Fitting an antibody to the bacterial glycine cleavage system H protein

A surface rich in glutamates, with lysines, exposed backbone and a few nonpolar side chains among them, poses a chemical problem: a binder must cover the greasy parts while compensating the polar groups for the water they lose. Here that surface belonged to the bacterial glycine cleavage system H protein, and the binder was an antibody Fv. Every structure and every verdict on binding below came from computation, not from experiment.

Target sequence: MSITEKILCSKSHEFLLDNGDNTFTIGLTDYAVEQLGDIVFLELPEVDTEYKKGETFATIESVKAASEIYMPISGKIIEINEEAVDSPEILNEDSYEKGWLVKIEATGDAANEQNDLLEYEDYKEELE

Starting antibody: VH: QVQLQQWGAGLLKPSETLSLTCAVYGGSLRGYTSSWIRQPPGKGLEWIGEISSSGWTNYNPSLKSRVTMSVDTSKNQFSLKVSSVTAADTAVYFCARHFVLAPYMDVWGKGTTVTVSS VL: QSVLTQPPSASGTPGQRVSISCSGSSSNIGAHAVWWYQQLPGTAPKLLIFLNKKRPSGVPDRFSGSKSGTSASLAISGLRSEDEADYYCAALEAGDLHAVFGTGTKVTVL

The two are predicted to dock like this:
């Protein structure tokens, strides 16, 4: 299965990948990165910081805009992608495998909180 | 530089349908969400709703039953209809846009005054 | 209307600092960034502050924004006569992410 067959997407353009162990990988969809253009700055949270679903956990800047990135489910940050902070342009290369932003351990009712997220094909239909 | 130009009928009778159009110059609808905001005389701003370039809408819950928005990407235009108007719909109506990843409207039209007679 | 609450007016003399509060809830300001508009008489609103505290190009640094908990504040330092305008805060409401505006504050320069 391709990575887009395994992710859920928010309407605010974050992806959620279930790692299978109550941890999840979060980043921006390929559409979000395409719309931003060249990424020039990324600010990620400290490890061990807890966020609720919908809270801003990061900010991103491109040549076009500065934007907030929202938590698709409640969780505690367990890992950040330091390579993306050092070299934000890797998001433009690959928003999924190279350009992921954080890994979290879910802290809320993860199954219930995923109910408003879309499979990639449904998400793509909402864009077109 | 991007500009929004808007037009439509400014004087309506009760029960008629308000219809306004906004055109984008110097830019594209793609990558942006288009919105309508109104301001009754002497009062504050009220968000009416927004529409994506693909036609997905999100409306103010208090107005949703009377509001329809549409987009025509071939003309680089988007439109607002408000049905069954009353005097309470008298306002200046603005079109605006925001980047799809940023909710703050960065470009606004000049506004269209709509008066609903008694 | 479900809105963000602002004082209806604020005033100051030239050179003073004026602050405008914006009160919301955990579902809007508590969850999302606040942005601010300036509306001069007879004109469309103009973006003044976004992402709680960032200024668009061309907005003087005497305008500053902040957020704490479920409240936000806009400050105008070194008040000038051209700052006489209406000011609105805004944020997204959680759930369907619709925009909500503040009730508006008229700033008068004495």
């Amino acid at each position: 299965m391709s990575i887009t067959e395994k992710i859920l997407c928010s309407k605010s353009h974050e992806f959620l990948l279930d790692n299978g162990d109550n941890t999840f990988t979060i980043g921006l969809t390929d559409y979000a990165v395409e719309q931003l253009g060249d990424i020039v700055f990324l600010e990620l949270p400290e490890v061990d910081t807890e966020y609720k679903k919908g809270e801003t956990f990061a900010t991103i800047e491109s040549v076009k805009a500065a934007s907030e990135i929202y938590m698709p489910i409640s969780g505690k940050i367990i890992e950040i992608n330091e390579e993306a902070v050092d070299s934000p342009e890797i998001l433009n290369e690959d928003s999924y495998e190279k350009g992921w932003l954080v890994k979290i351990e879910a802290t809320g009712d993860a199954a219930n909180e995923q109910n408003d997220l879309l499979e990639y094909e449904d998400y793509k239909e909402e864009l077109e | 530089q991007v500009q929004l130009q808007q037009w439509g009928a400014g004087l309506l009778k009760p029960s008629e349908t308000l219809s306004l159009t906004c055109a984008v110059y110097g830019g594209s609808l793609r990558g942006y969400t288009s919105s309508w905001i109104r301001q009754p005389p002497g009062k504050g701003l009220e968000w009416i709703g927004e529409i994506s370039s693909s036609g997905w809408t999100n409306y103010n819950p208090s107005l949703k039953s009377r509001v329809t928005m549409s987009v025509d990407t071939s003309k680089n235009q988007f439109s607002l209809k408000v049905s069954s108007v009353t005097a309470a719909d008298t306002a200046v109506y603005f079109c605006a846009r925001h980047f799809v990843l940023a909710p703050y409207m960065d470009v606004w039209g000049k506004g269209t005054t709509v008066t609903v007679s008694s | 209307q479900s809105v963000l609450t602002q004082p209806p007016s604020a005033s100051g003399t030239p050179g003073q600092r004026v602050s405008i509060s914006c009160s919301g809830s955990s579902s809007n300001i508590g969850a999302h960034a606040v942005w601010w508009y300036q509306q001069l008489p007879g004109t469309a609103p103009k973006l003044l502050i976004f992402l709680n505290k960032k200024r668009p190009s061309g907005v003087p640094d005497r305008f500053s924004g902040s957020k704490s908990g479920t409240s936000a504040s806009l400050a105008i330092s070194g008040l000038r006569s051209e700052d006489e305008a209406d000011y609105y805060c805004a944020a997204l409401e959680a759930g369907d992410l619709h925009a909500v505006f503040g009730t508006g504050t008229k700033v008068t320069v004495l």

The prefixes H: and L: mark the antibody's heavy and light chains, and unprefixed residues belong to the target. Numbering runs sequentially along each chain, without an antibody numbering scheme. Each mutant was built on the best design so far, called the baseline, and compared with it.

The first mutation, L:Leu51Met, replaced a CDR-L2 leucine that rested against Ala66 and Glu68. It was expected to help, and the mutant became the baseline. Methionine kept the Glu68 contact and reached Thr59 in place of Ala66. Its flexible, unbranched chain may have fitted these strand residues better.

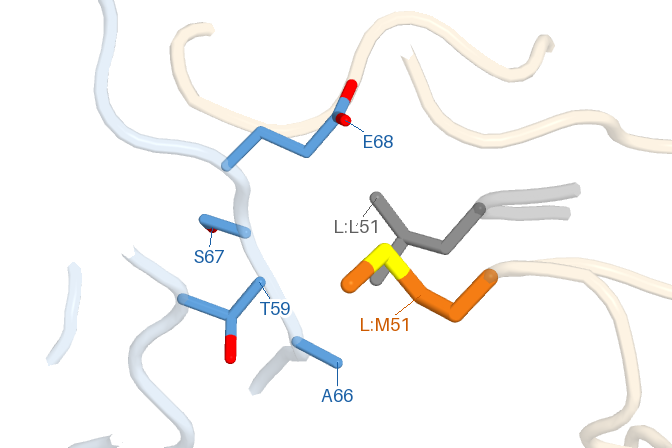
L:Leu51Met near Thr59, Ala66 and Glu68, with the old side chain gray, the new one orange and target residues blue. Throughout, dashed lines are the polar contacts of just the one model drawn; the text goes by what most predictions agree on, which may be fewer bonds.

L:His32Lys/L:Met51Gly altered that methionine and a CDR-L1 histidine, which touched Tyr70 and hydrogen-bonded to Thr56 and the Gly54 backbone. The pair was expected to hurt greatly and was dropped. Lysine retained Gly54 and Tyr70, but the loop lost hydrogen bonds to Thr56, and glycine only grazed Glu68. Lost packing, lost bonds or both could have been responsible.

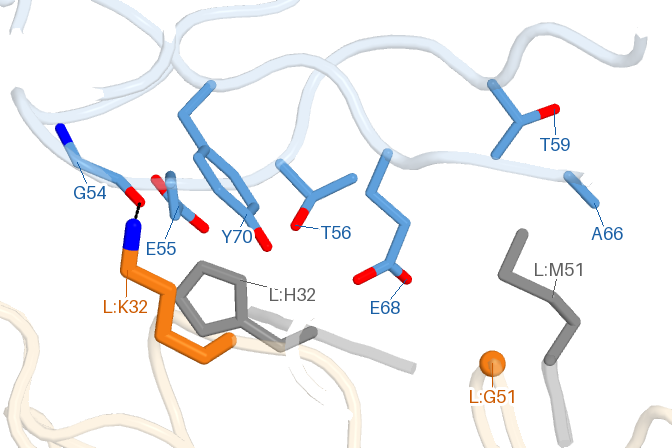
L:His32Lys/L:Met51Gly with Gly54, Thr56, Thr59, Glu68 and Tyr70.

In CDR-H3, H:Leu101Ser changed a leucine that nestled among His13, Ala32 and Leu36 while its backbone bonded to Ser67. This was expected to hurt severely, and leucine stayed. The mutant could not be placed reliably on the target. A small polar side chain probably could not fill this largely nonpolar patch.

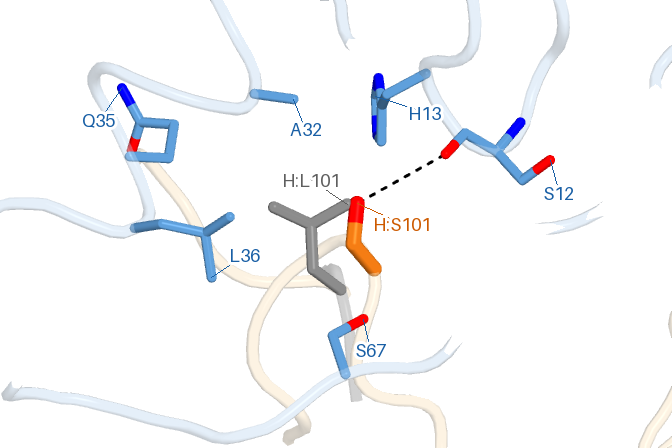
H:Leu101Ser with His13, Ala32, Leu36 and Ser67.

H:Arg30Ser/L:Gly95Pro replaced a CDR-H1 arginine that brushed Leu127 and Glu128 and a CDR-L3 glycine with no lasting contact. Expected to help greatly, the pair entered the baseline. Proline lay against Lys53 and neighboring L:Ala94 met Gly54, although L:His32 lost its bond to Thr56. Proline may have stiffened the loop in a useful shape, but neither mutation was tested alone.

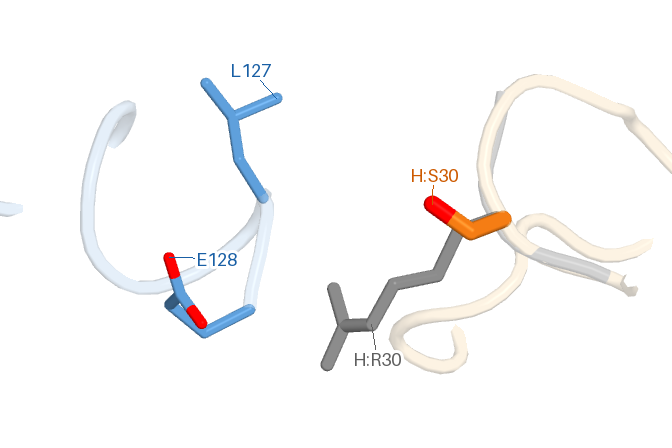
H:Arg30Ser beside Leu127 and Glu128.

L:Lys53Asn changed a CDR-L2 residue without a regular target partner. It was expected to make little difference and was not kept. Although L:Met51 gained contact with Ala66, asparagine found no partner either, suggesting that this position lay outside the interface.

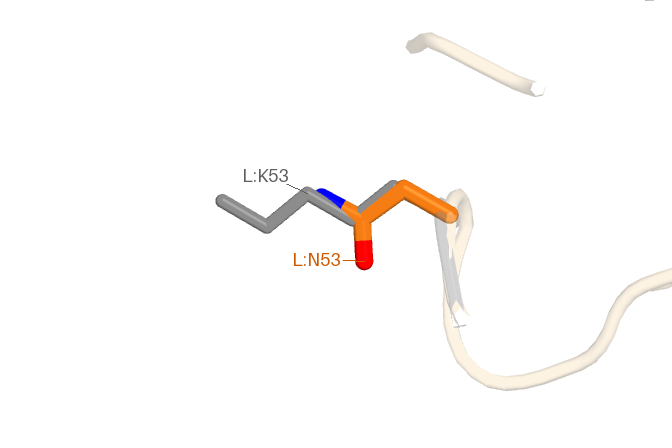
L:Lys53Asn, with no target residue near enough to draw.

H:Phe99Gln removed a CDR-H3 ring that spanned Gln35, Leu36, Lys64 and Ala65. The mutation was expected to hurt, so phenylalanine remained. Glutamine offered a hydrogen bond to the Lys64 backbone, apparently a poor exchange for broad nonpolar packing.

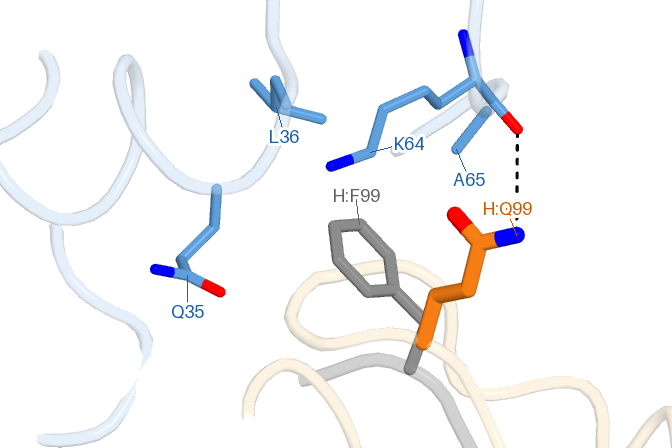
H:Phe99Gln among Gln35, Leu36, Lys64 and Ala65.

L:Ala94Leu enlarged the CDR-L3 alanine lying against Gly54. No real change in binding was expected, and the baseline stood. Leucine still reached only Gly54, while the contacts of L:Pro95 with Lys53 and L:His32 with Glu55 disappeared. The added bulk seemed to find nothing more to cover.

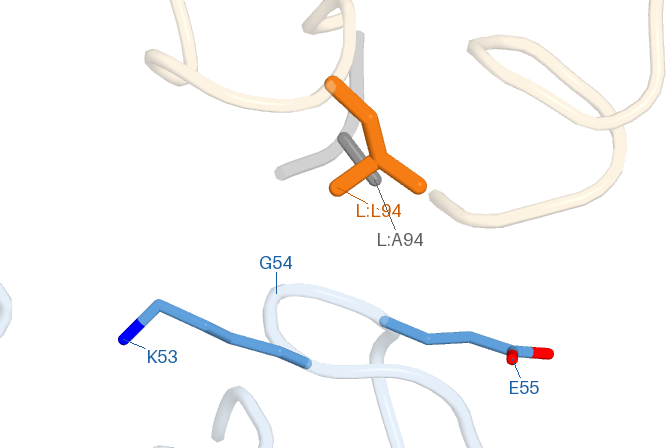
L:Ala94Leu beside Lys53, Gly54 and Glu55.

L:Ala31Thr/L:Ala33Tyr enlarged two CDR-L1 alanines. The first touched Glu55 and bonded through its backbone to Thr56, and the second did both with Glu68. Together the mutations were expected to hurt and were discarded. Both positions kept their partners and tyrosine reached Thr59, but L:Met51 lost Thr59 and Glu68. The ring may have crowded methionine aside, though threonine could have contributed to the setback.

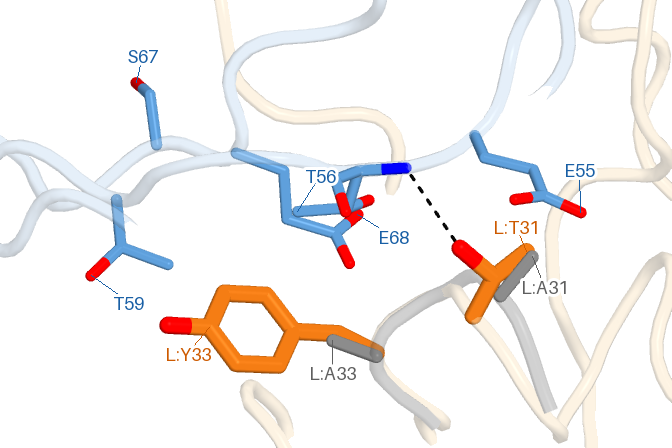
L:Ala31Thr/L:Ala33Tyr with Glu55, Thr56, Thr59 and Glu68.

H:Ser54Gly/L:His32Asn replaced a CDR-H2 serine that touched Leu127 and bonded to the Glu126 backbone, along with the histidine then contacting Gly54, Glu55 and Tyr70. This mutant was expected to help and became the baseline. Asparagine kept Gly54 and Tyr70 and added hydrogen bonds to the backbone and side chain of Thr56, a role suited to its short amide. Glycine made backbone-to-backbone bonds with Glu126 and Glu128, while H:Ser52 and H:Ser53 gained bonds to the same tail. Either network could have explained the gain.

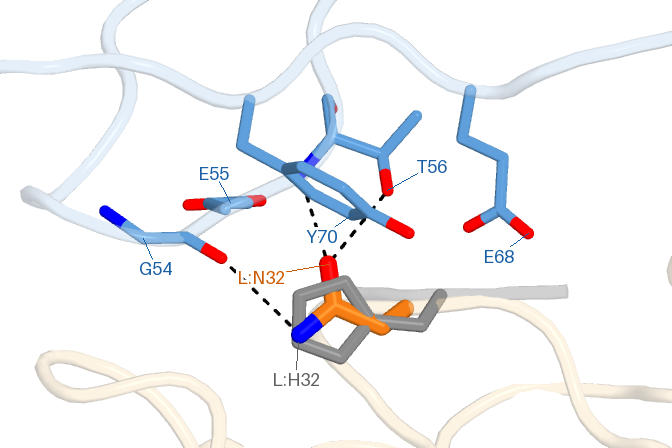
L:His32Asn with Gly54, Thr56 and Tyr70.

H:Ser30Lys/H:Gly54Ser put a charge at a position without steady contacts and reverted the glycine that bonded to Glu126 and Glu128. Binding was expected to stay about the same, and neither mutation was kept. Lysine found no partner, serine again met Glu126 and Leu127, and the neighboring serines lost their new bonds. This hinted that L:Asn32 had supplied more of the preceding gain, although the added lysine left the comparison imperfect.

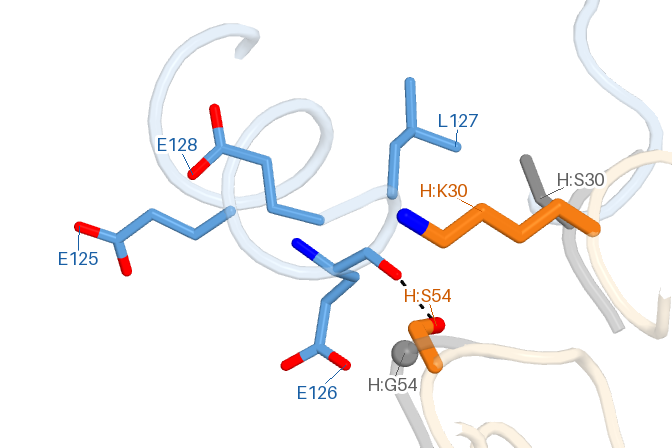
H:Ser30Lys/H:Gly54Ser near Glu126, Leu127 and Glu128.

H:Gly54Ser/H:Phe99Leu combined the same reversion with loss of the ring covering Gln35, Leu36, Lys64 and Ala65. The combination was expected to hurt and was set aside. Serine bonded to the Glu126 backbone, while leucine scarcely reached Lys64 and Ala65. Because the reversion had just been tolerated, leucine was the likelier cause, suggesting that this position needed size and shape as well as hydrophobicity.

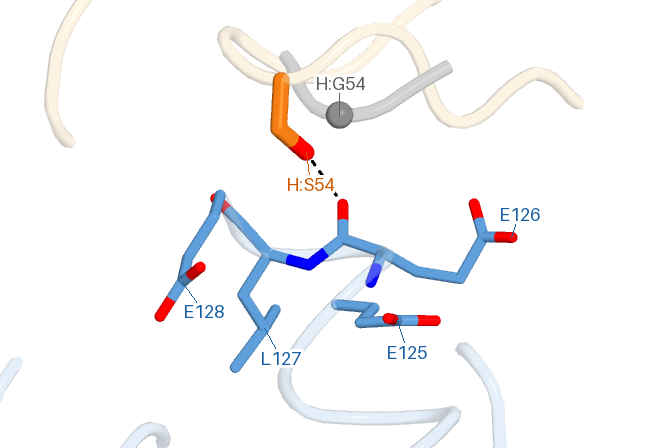
H:Gly54Ser beside Glu126, Leu127 and Glu128.

H:Trp56Tyr/H:Tyr104Trp exchanged aromatics. The CDR-H2 tryptophan covered Ser10, Lys11, Leu118, Tyr123 and Glu126, whereas the CDR-H3 tyrosine by then only skimmed Ala66. The exchange was expected neither to help nor to hurt, leaving the baseline unchanged. H:Trp104 remained marginal, and H:Tyr56 covered just Lys11 and Glu126, but its hydrogen bond to Lys11 perhaps offset the smaller footprint.

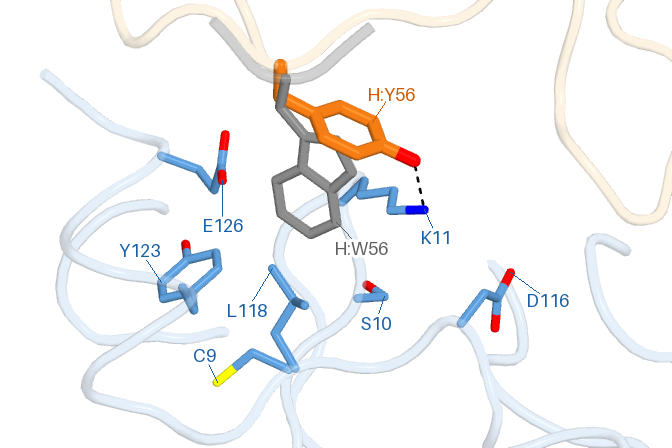
H:Trp56Tyr with Ser10, Lys11, Leu118, Tyr123 and Glu126.

L:Ala31Tyr/L:Met51Tyr replaced the alanine beside Glu55 and Thr56 and the methionine then resting on Thr59 and Ala66. Little effect was expected, and the pair was not adopted. L:Tyr31 additionally reached Lys52. L:Tyr51 lay along Ala66, Ser67 and Glu68 and bonded to the Ala66 backbone, while L:Ala33 lost its packing against Glu68. Gains and losses may have balanced.

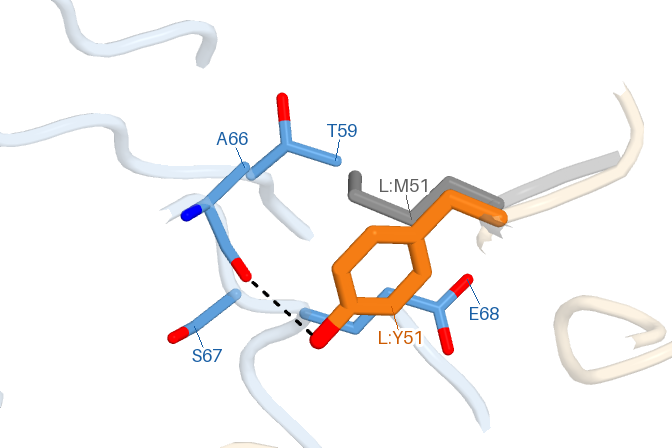
L:Met51Tyr with Thr59, Ala66, Ser67 and Glu68.

H:Gly31Pro altered a CDR-H1 glycine in faint contact with Tyr31 and Gln35. It was expected to be roughly neutral, and glycine stayed. Proline settled against Gln35, but H:Phe99 lost Leu36 and Lys64, possibly canceling any benefit.

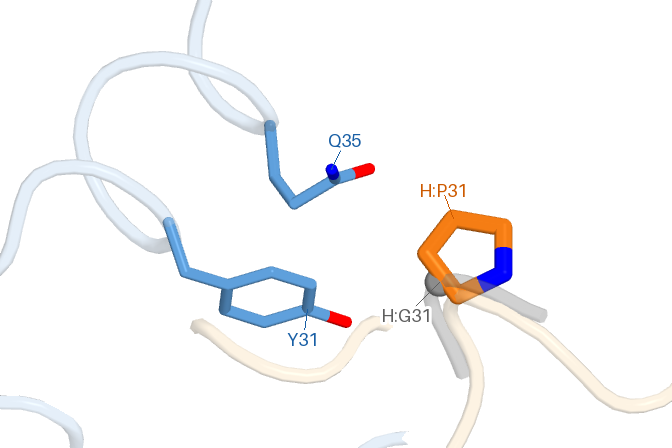
H:Gly31Pro beside Tyr31 and Gln35.

H:Leu101Ile substituted an isomer for the leucine among His13, Ala32 and Leu36. The expected effect was negligible, so leucine was retained. Isoleucine preserved those contacts and the backbone bond to Ser67. Read alongside the serine mutant, this suggested that nonpolar bulk mattered more than where the chain branched.

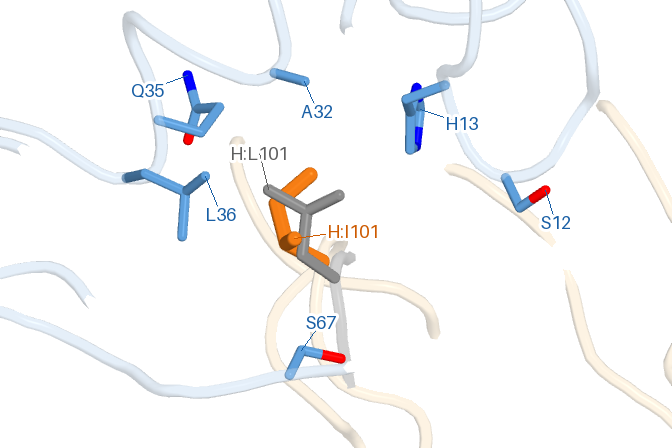
H:Leu101Ile with His13, Ala32, Leu36 and Ser67.

L:Ala99Thr changed a CDR-L3 alanine that made no persistent target contact. It was expected to leave binding much as it was and was not carried forward. Threonine also stayed clear of the target, which probably explained the indifference.

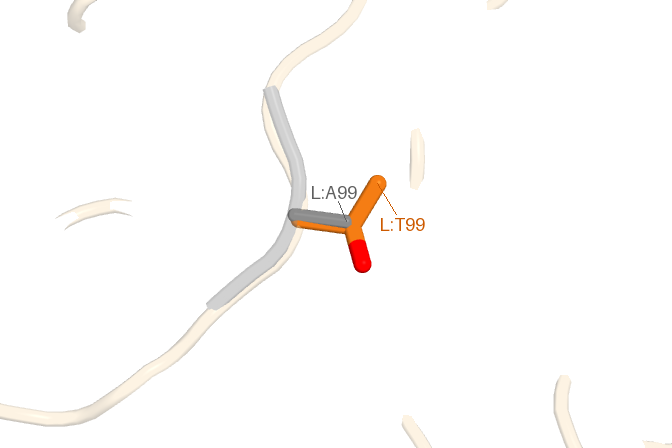
L:Ala99Thr, with no target residue close enough to show.

L:Pro95Thr/L:Leu97Tyr replaced the CDR-L3 proline against Lys53 and the leucine against Gly54 and Tyr70. These mutations were expected to hurt and were rejected. Threonine had no stable contact, tyrosine kept only Gly54, and CDR-H2 lost hydrogen bonds for reasons the local contacts did not explain. A looser loop or poorer packing was plausible, but the two mutations could not be separated.

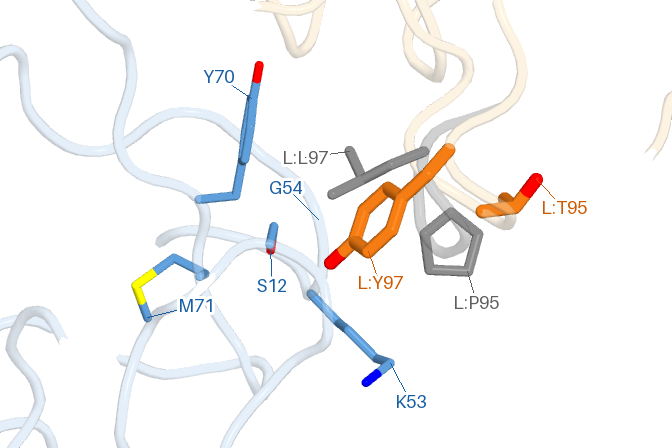
L:Pro95Thr/L:Leu97Tyr with Lys53, Gly54 and Tyr70.

The best design overall therefore carried H:Arg30Ser/H:Ser54Gly/L:His32Asn/L:Leu51Met/L:Gly95Pro. Together these were expected to help greatly relative to the starting antibody, and the interface was predicted with confidence.

Final antibody: VH: QVQLQQWGAGLLKPSETLSLTCAVYGGSLSGYTSSWIRQPPGKGLEWIGEISSGGWTNYNPSLKSRVTMSVDTSKNQFSLKVSSVTAADTAVYFCARHFVLAPYMDVWGKGTTVTVSS VL: QSVLTQPPSASGTPGQRVSISCSGSSSNIGANAVWWYQQLPGTAPKLLIFMNKKRPSGVPDRFSGSKSGTSASLAISGLRSEDEADYYCAALEAPDLHAVFGTGTKVTVL

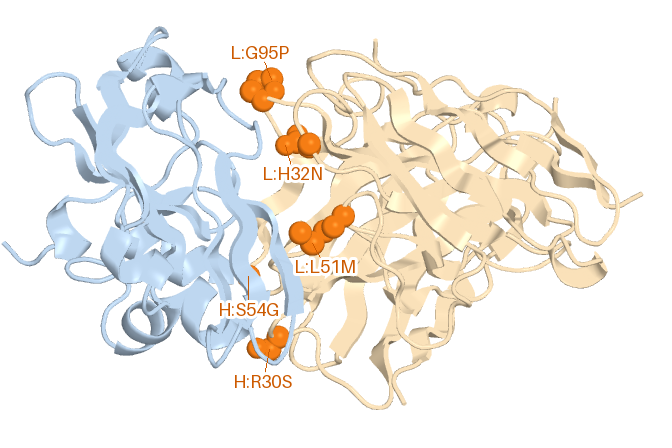
The final complex, with the target pale blue, the antibody pale orange and side chains that differ from the start as orange spheres.

On the heavy chain, the predictions favored a nonpolar CDR-H3 anchor: a broad ring at H:99 over Gln35, Leu36, Lys64 and Ala65, and leucine or isoleucine at H:101 against His13, Ala32 and Leu36. Beside Lys11 and Glu126, H:56 accommodated tryptophan or tyrosine, and either glycine or serine at H:54 could bond to the target's tail.

On the light chain, they favored methionine over leucine at L:51, with tyrosine tolerated in a double mutant. Evidence from paired mutations also supported a compact hydrogen-bonding asparagine at L:32 facing Gly54 and Thr56, a small L:33 beside Glu68, proline at L:95 against Lys53 and leucine at L:97 against Tyr70. The predictions argued against smaller or polar replacements for the CDR-H3 anchors and, less certainly, against stripping the side chain from L:51 or crowding it from L:33. Extra bulk that merely traded one contact for another brought no expected benefit.